# Editing a Nanobody Against a SiaC Family Protein

The target was a bacterial SiaC family regulatory phosphoprotein domain-containing protein. The site lay mostly on helices, where acidic side chains sat beside aromatic ones.

Target sequence: MNNLSIEATKYTPRIHFQADKHHLIIEGESYPENTIAFYQEVFDWLETYLETYAEEPLTVRIKISYFNSSSSKALFDLFDMLDQSAEQGKKISVSWLYAEGDDIAQEYGEDFQMDLESLDFELIEFADGEA

Starting nanobody: DVQLVESGGGLVQPGGSLRLSCAASESSFSKRIMAWYRQGPGEQRELVAVIARRGKTDYADSVKGRFTISRDNAKNMVYLLMSNLRPEDTAVYYCNRLFREPWGQGTQVTVSS

Predicted complex (target, then binder):
């Protein structure tokens, strides 16, 4: 299947999903005017990927410096999809990166992590200047 | 394992105020981001207000400046103070974690002259 690449904008994150390398990146800021429209392509791609590559290990890197409430729903749905796939045996590792001092990003990561049953989900703090 | 009881709804005139309460039974809700949602007639459930574990809040644009979410972690309670109510605020109001099942029964708010 083809890779998915969406360039970041002022209001939407960069999406870089590499099917051939089993590595997914979401980074930047997320407060799109139409969150459902922006993330629908992401979800459609991911569903196809998970159906196609049931056995290959997947790594996911999430580095979002700001996101609105509708984007938090999109992230919840994304992690729920990954958790269900991991429950069925797929090896998936998610890294949730948050900047030092970003208490809200840390709390969202902690909240997402609490409900996950099978998904490997790690919170990673990064220092100022790594951006 | 999660039980949510919303209360405090009722009939109110435009410009009026209501305070909604959400009781979470014997759960770790004090460790959760909590939110209020509403569902109007024939509409989808929408997020209204969010409160982080440590107290930071965020609101839908339609309610900013009129609604205030708060929490009492010691009592496992979440509140929504609604002021300057409008007919378009008429809905069943729900509290929950971020976008998780199950949902409570909700509490009806009706704003009518």
């Amino acid at each position: 299947m083809n890779n998915l690449s969406i360039e970041a904008t002022k209001y939407t994150p960069r999406i870089h999903f590499q099917a051939d390398k089993h590595h997914l990146i979401i980074e930047g800021e997320s407060y799109p005017e139409n969150t459902i429209a922006f993330y629908q392509e992401v979800f459609d791609w991911l569903e196809t990927y998970l159906e196609t590559y049931a056995e290959e290990p997947l790594t996911v890197r999430i580095k979002i410096s700001y996101f609105n409430s509708s984007s938090s729903k999109a992230l919840f749905d994304l992690f729920d999809m990954l958790d269900q796939s991991a429950e069925q045996g797929k090896k998936i590792s998610v890294s949730w990166l948050y900047a030092e001092g970003d208490d809200i990003a840390q709390e969202y990561g902690e909240d997402f992590q609490m409900d996950l049953e099978s998904l490997d989900f790690e919170l990673i703090e990064f220092a100022d200047g790594e951006a | 394992d999660v039980q949510l009881v919303e209360s405090g709804g009722g009939l109110v005139q435009p410009g009026g105020s209501l305070r909604l309460s959400c009781a979470a039974s014997e759960s770790s809700f004090s460790k959760r981001i909590m939110a209020w949602y509403r569902q109007g007639p024939g509409e989808q459930r929408e997020l209204v207000a969010v409160i982080a574990r440590r107290g930071k809040t965020d609101y839908a644009d339609s309610v900013k400046g009129r609604f205030t979410i708060s929490r009492d972690n010691a009592k496992n309670m979440v509140y929504l103070l609604m002021s300057n109510l409008r007919p378009e605020d008429t809905a069943v109001y729900y509290c929950n974690r971020l976008f998780r099942e199950p949902w409570g029964q909700g509490t009806q708010v009706t704003v009518s002259s």

Numbering runs sequentially along each chain, without an antibody scheme. All structures and binding changes described here were predicted by computation, and none was observed experimentally. Each edit was made on the best design so far, called the template, and compared with it.

## CDR3 and CDR1 around the target's aspartates

In trial 1, Leu98Asp conferred greatly diminished predicted binding relative to the template. Leu98, in the binder's CDR3, had rested against target Tyr108, and the variant could not be placed with confidence. Aspartate probably both removed a hydrophobic contact and brought negative charge to an already acidic surface.

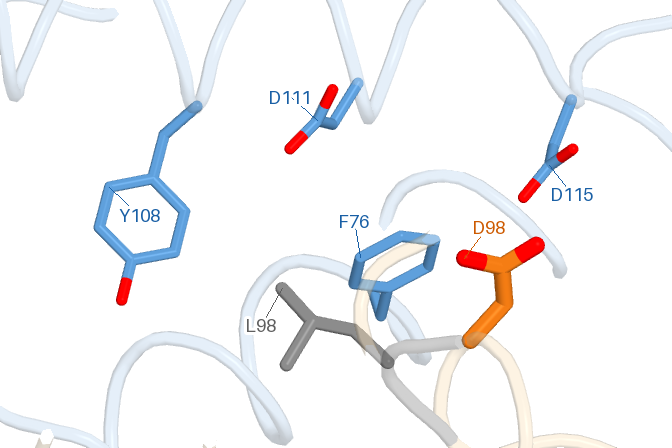
Leu98Asp near target Phe76, Tyr108, Asp111 and Asp115, with the old side chain gray, the new one orange and target residues blue. Here and below, any dashes link polar atoms that lie close in one sampled model; the text goes by what most predictions agree on, which may be fewer bonds.

With Arg100Ile, in trial 2, recognition of the target was expected to deteriorate. This CDR3 arginine had lain against target Phe76, formed salt bridges with Asp111 and Asp115, and hydrogen-bonded to the Asp111 backbone. An isoleucine side chain could supply none of those polar links, and no reliable binding geometry emerged.

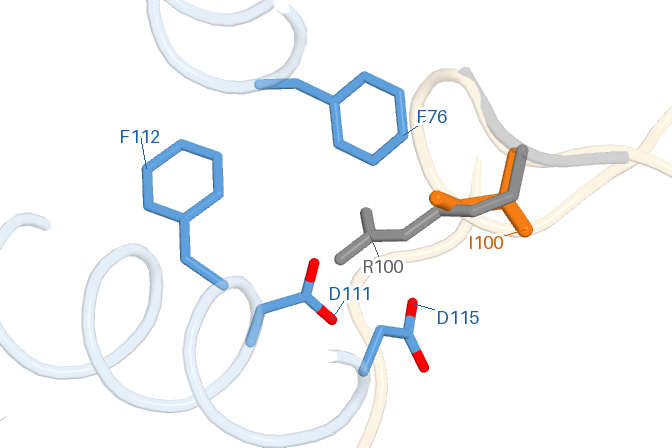
Arg100Ile laid onto the template's pose, with target Phe76, Asp111, Phe112 and Asp115.

For Arg32Lys, in trial 3, the computed binding outlook was negative. Arg32 of CDR1 had paired with target Asp111 and Asp115 while touching Met114. Lysine kept the charge, yet the binder's placement became uncertain, suggesting that arginine's reach or its broad guanidinium group mattered.

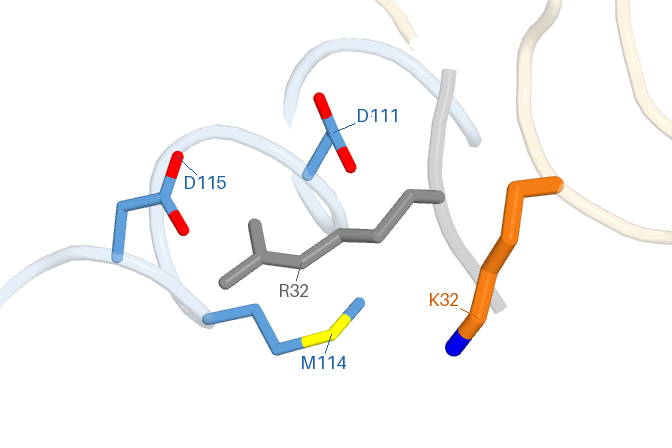
Arg32Lys beside target Asp111, Met114 and Asp115.

The modelled effect of Ile33Asn, in trial 4, was to weaken binding. Ile33 of CDR1 had packed against target Tyr108 and Asp111, with a hydrogen bond from its backbone to the latter. The variant gave no dependable pose. Since asparagine retains the backbone groups, loss of nonpolar packing was the likelier cause.

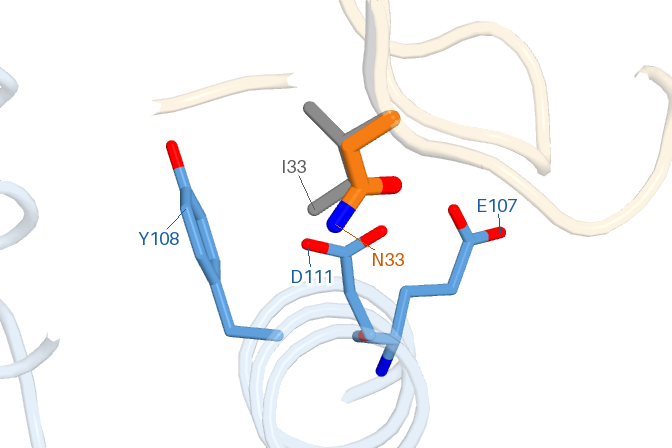
Ile33Asn laid onto the template's pose, with target Glu107, Tyr108 and Asp111.

## CDR2 beside target Glu107

Judged against the template, Arg54Gly in trial 5 conferred essentially no change in predicted binding. The CDR2 arginine had leaned on target Glu107 and formed a salt bridge with it, whereas glycine made no persistent contact. That ion pair apparently contributed little, as often happens when water competes for the charges. The template kept Arg54.

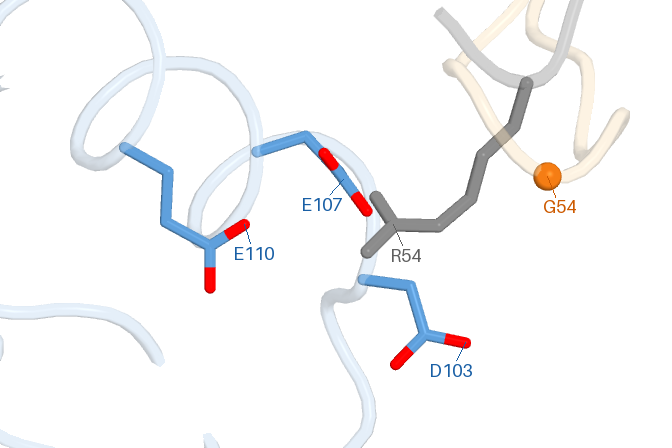
Arg54Gly beside target Asp103, Glu107 and Glu110.

## The arginines facing target Asp111 and Asp115

With Arg32His, in trial 6, recognition was predicted to decline. No trustworthy arrangement replaced the one in which the binder's arginine had bridged both target aspartates. Histidine, shorter and mostly neutral, was probably unable to do the same.

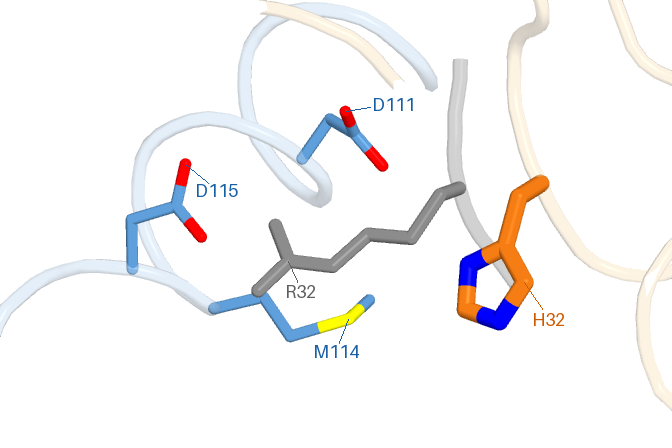
Arg32His beside target Asp111, Met114 and Asp115.

Arg100Ser, in trial 7, had an unfavorable computed binding outlook. The complex was poorly defined. Although serine can form hydrogen bonds, it presumably lacked the length to reach target Phe76, and it offered the aspartates no charge.

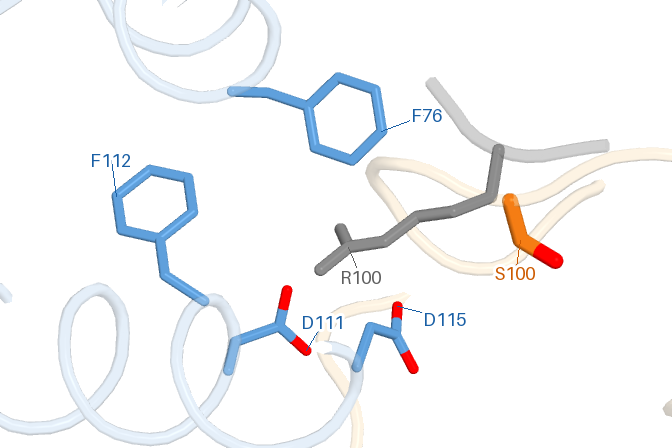
Arg100Ser laid onto the template's pose, with target Phe76, Asp111, Phe112 and Asp115.

Arg32Gly, in trial 8, weakened modelled binding. It removed the side chain that had met target Met114 and both aspartates, leaving the binder's position unsettled. Added loop flexibility might have contributed, but the loss of arginine was the explanation shared with lysine and histidine.

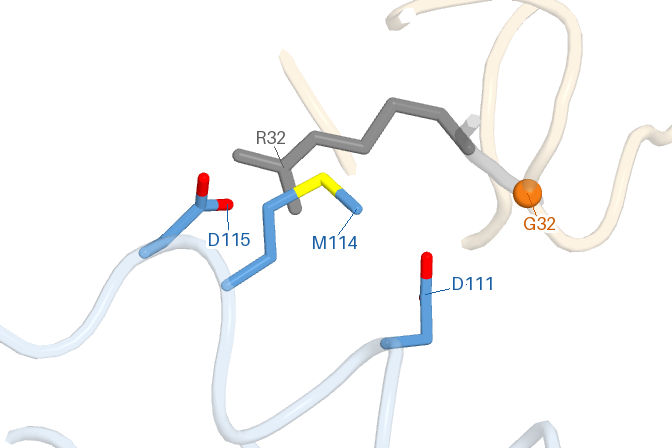
Arg32Gly beside target Asp111, Met114 and Asp115.

Compared with the template, Arg100Trp in trial 9 conferred diminished predicted binding. Tryptophan could in principle cover target Phe76, as arginine had, but no convincing pose was found. Bulk apparently could not replace the salt bridges, and the starting design remained the template.

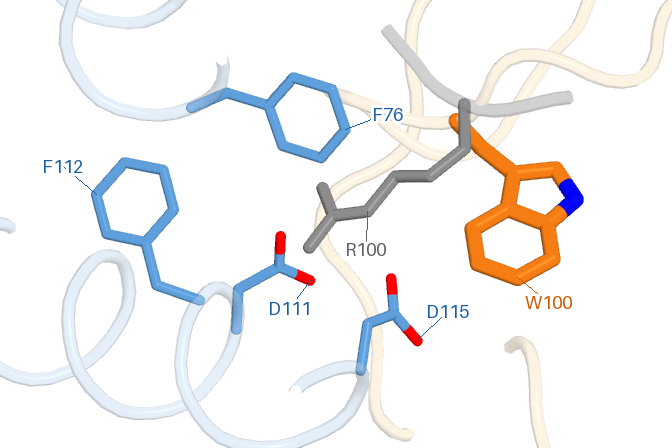
Arg100Trp laid onto the template's pose, with target Phe76, Asp111, Phe112 and Asp115.

## CDR3 against the helices, and the flank of CDR1

With Phe99His, in trial 10, recognition was expected to improve. Phe99 of CDR3 had packed against target Lys73 and Phe76. Histidine kept both contacts, touched Ser72, and hydrogen-bonded to Ser72 and the Lys73 backbone. A compact ring bearing nitrogen atoms seemed to suit this partly polar patch, and the edit entered the template.

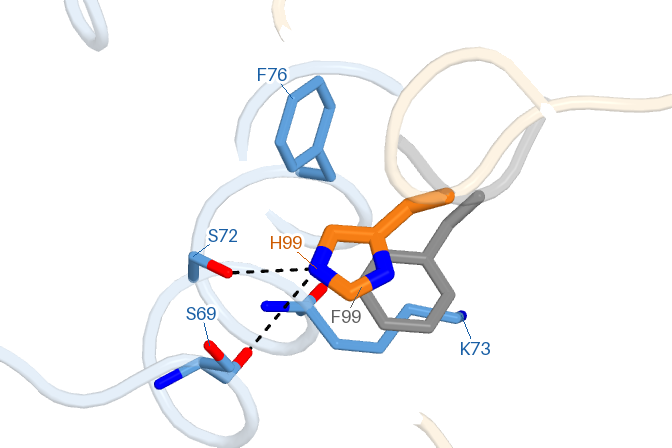
Phe99His beside target Ser69, Ser72, Lys73 and Phe76.

For Arg100Lys, in trial 11, the predicted binding outlook was negative. Lysine lay against target Phe76 and Asp115 and kept the Asp115 salt bridge, but lost both links to Asp111. Together with the earlier replacements, this suggested that the position needed a guanidinium group to engage both aspartates at once.

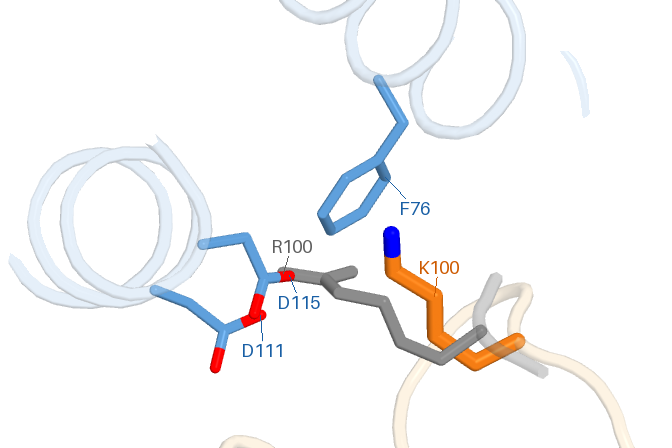
Arg100Lys beside target Phe76, Asp111 and Asp115.

The computed effect of Ser28Ile, in trial 12, was weaker binding. Neither residue at this CDR1 position touched the target consistently, and the only new contact was packing between binder Arg100 and target Asp115. The contacts did not explain the decline.

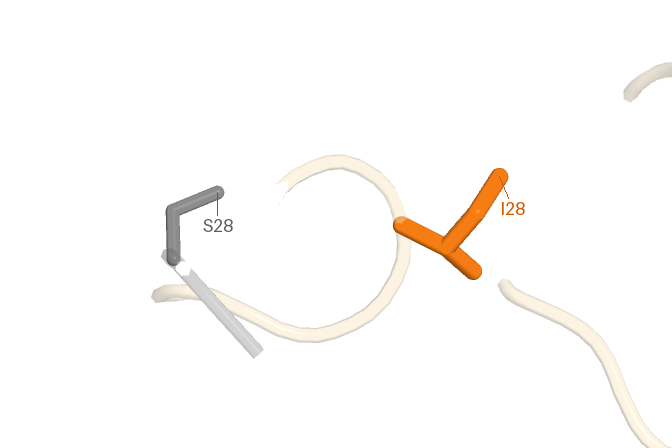
Ser28Ile, with the old binder laid onto the new pose and no target residue close enough to draw.

Against the template, Leu98Ile in trial 13 conferred sharply diminished predicted binding. Leucine's contact with target Tyr108 disappeared, and isoleucine only grazed Ser72 and Asp111. Binder Arg100 also lost its hydrogen bond to the target's Asp111 backbone. Isoleucine is similarly hydrophobic but branches nearer the backbone, so shape appeared to matter here as well as polarity.

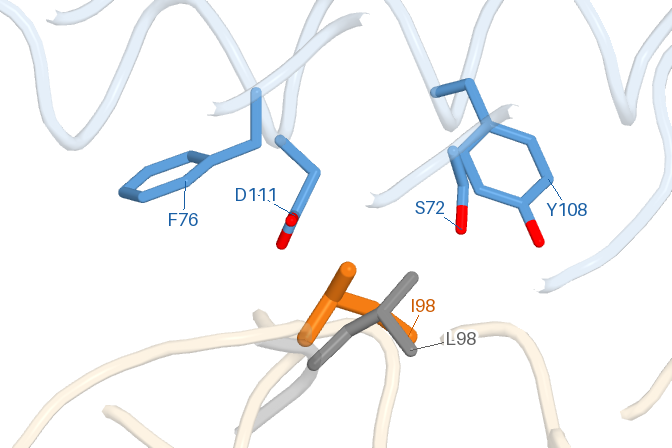
Leu98Ile beside target Ser72, Phe76, Tyr108 and Asp111.

With His99Tyr, in trial 14, recognition was predicted to deteriorate markedly. Tyrosine rested on target Ser69, Ser72 and Lys73, but lost Phe76 and histidine's hydrogen bonds. Binder Ile33 gained contact with target Glu107 while giving up its packing and hydrogen bond with Asp111. Longer than either histidine or phenylalanine, tyrosine may have shifted the binder on the site.

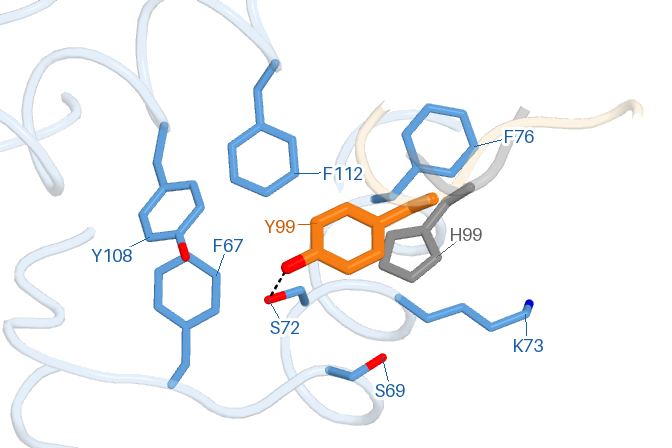
His99Tyr among target residues including Ser69, Ser72, Lys73 and Phe76.

## CDR2 along the acidic helix

For Ala52Leu, in trial 15, the computed binding outlook was strongly positive. The CDR2 alanine had scarcely reached target Ile104 and Glu107, whereas leucine packed against both and against Tyr108. Binder Arg54 gained a backbone hydrogen bond to target Glu107, although binder Arg32 lost its salt bridge to target Asp111 and framework Leu47 left target Ser69. Filling the space beside the helix probably outweighed those losses, and the edit was carried forward.

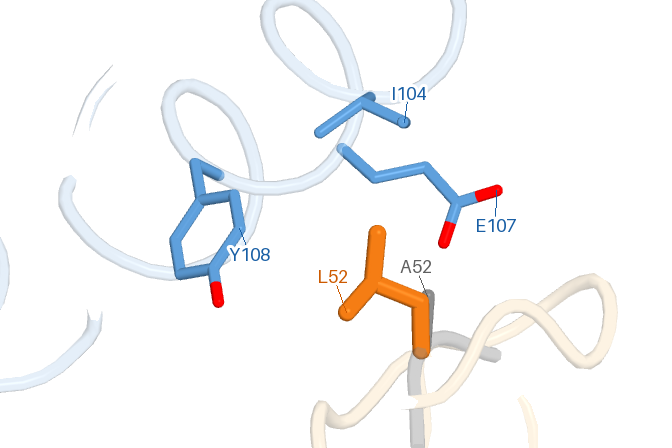
Ala52Leu beside target Ile104, Glu107 and Tyr108.

Arg53Tyr, in trial 16, left modelled binding about as it was. This CDR2 position kept its backbone hydrogen bond to target Glu107 but lost its salt bridge with Glu110. Binder Arg54 took over target Glu110, giving up its Asp103 salt bridge and its packing on Glu107, which binder Ile33 now touched. These exchanges may have balanced out, and the template kept Arg53.

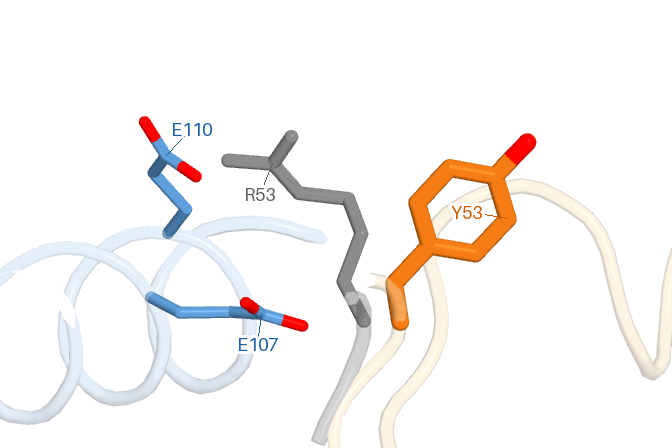
Arg53Tyr beside target Glu107 and Glu110.

## The interface as a whole

The best design carried Ala52Leu/Phe99His. It was predicted to bind far better than the starting nanobody, and its interface was modelled with confidence.

Final nanobody: DVQLVESGGGLVQPGGSLRLSCAASESSFSKRIMAWYRQGPGEQRELVAVILRRGKTDYADSVKGRFTISRDNAKNMVYLLMSNLRPEDTAVYYCNRLHREPWGQGTQVTVSS

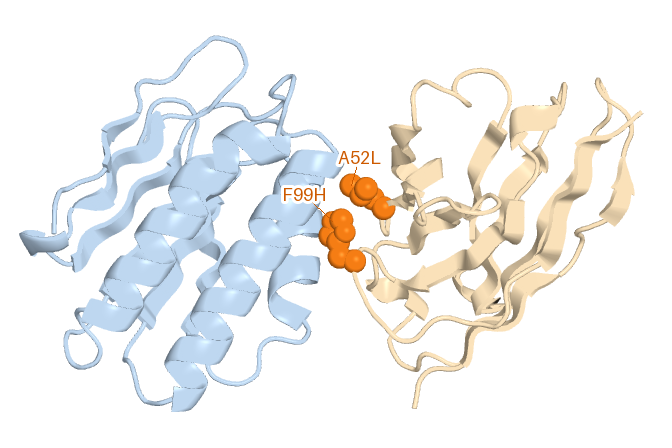
The final complex, with the target pale blue, the binder pale orange and the Ala52Leu/Phe99His side chains as orange spheres.

The predictions favored a binder that surrounded target Tyr108 with well-fitted aliphatic side chains: Ile33, Leu52 and Leu98. Beside these, they favored binder Arg100 across target Asp111 and Asp115, and binder Arg32 against target Met114 and Asp115. At binder position 99 they preferred histidine, a small ring able both to pack and to form hydrogen bonds. Binder positions 53 and 54 were more forgiving, each tolerating the one replacement tried.

The changes to avoid, by the same predictions, were polar residues at binder positions 33 and 98, branching near the backbone at 98, tyrosine at 99 and, for unclear reasons, isoleucine at 28. At positions 32 and 100, positive charge alone appeared insufficient, since even lysine fell short of arginine.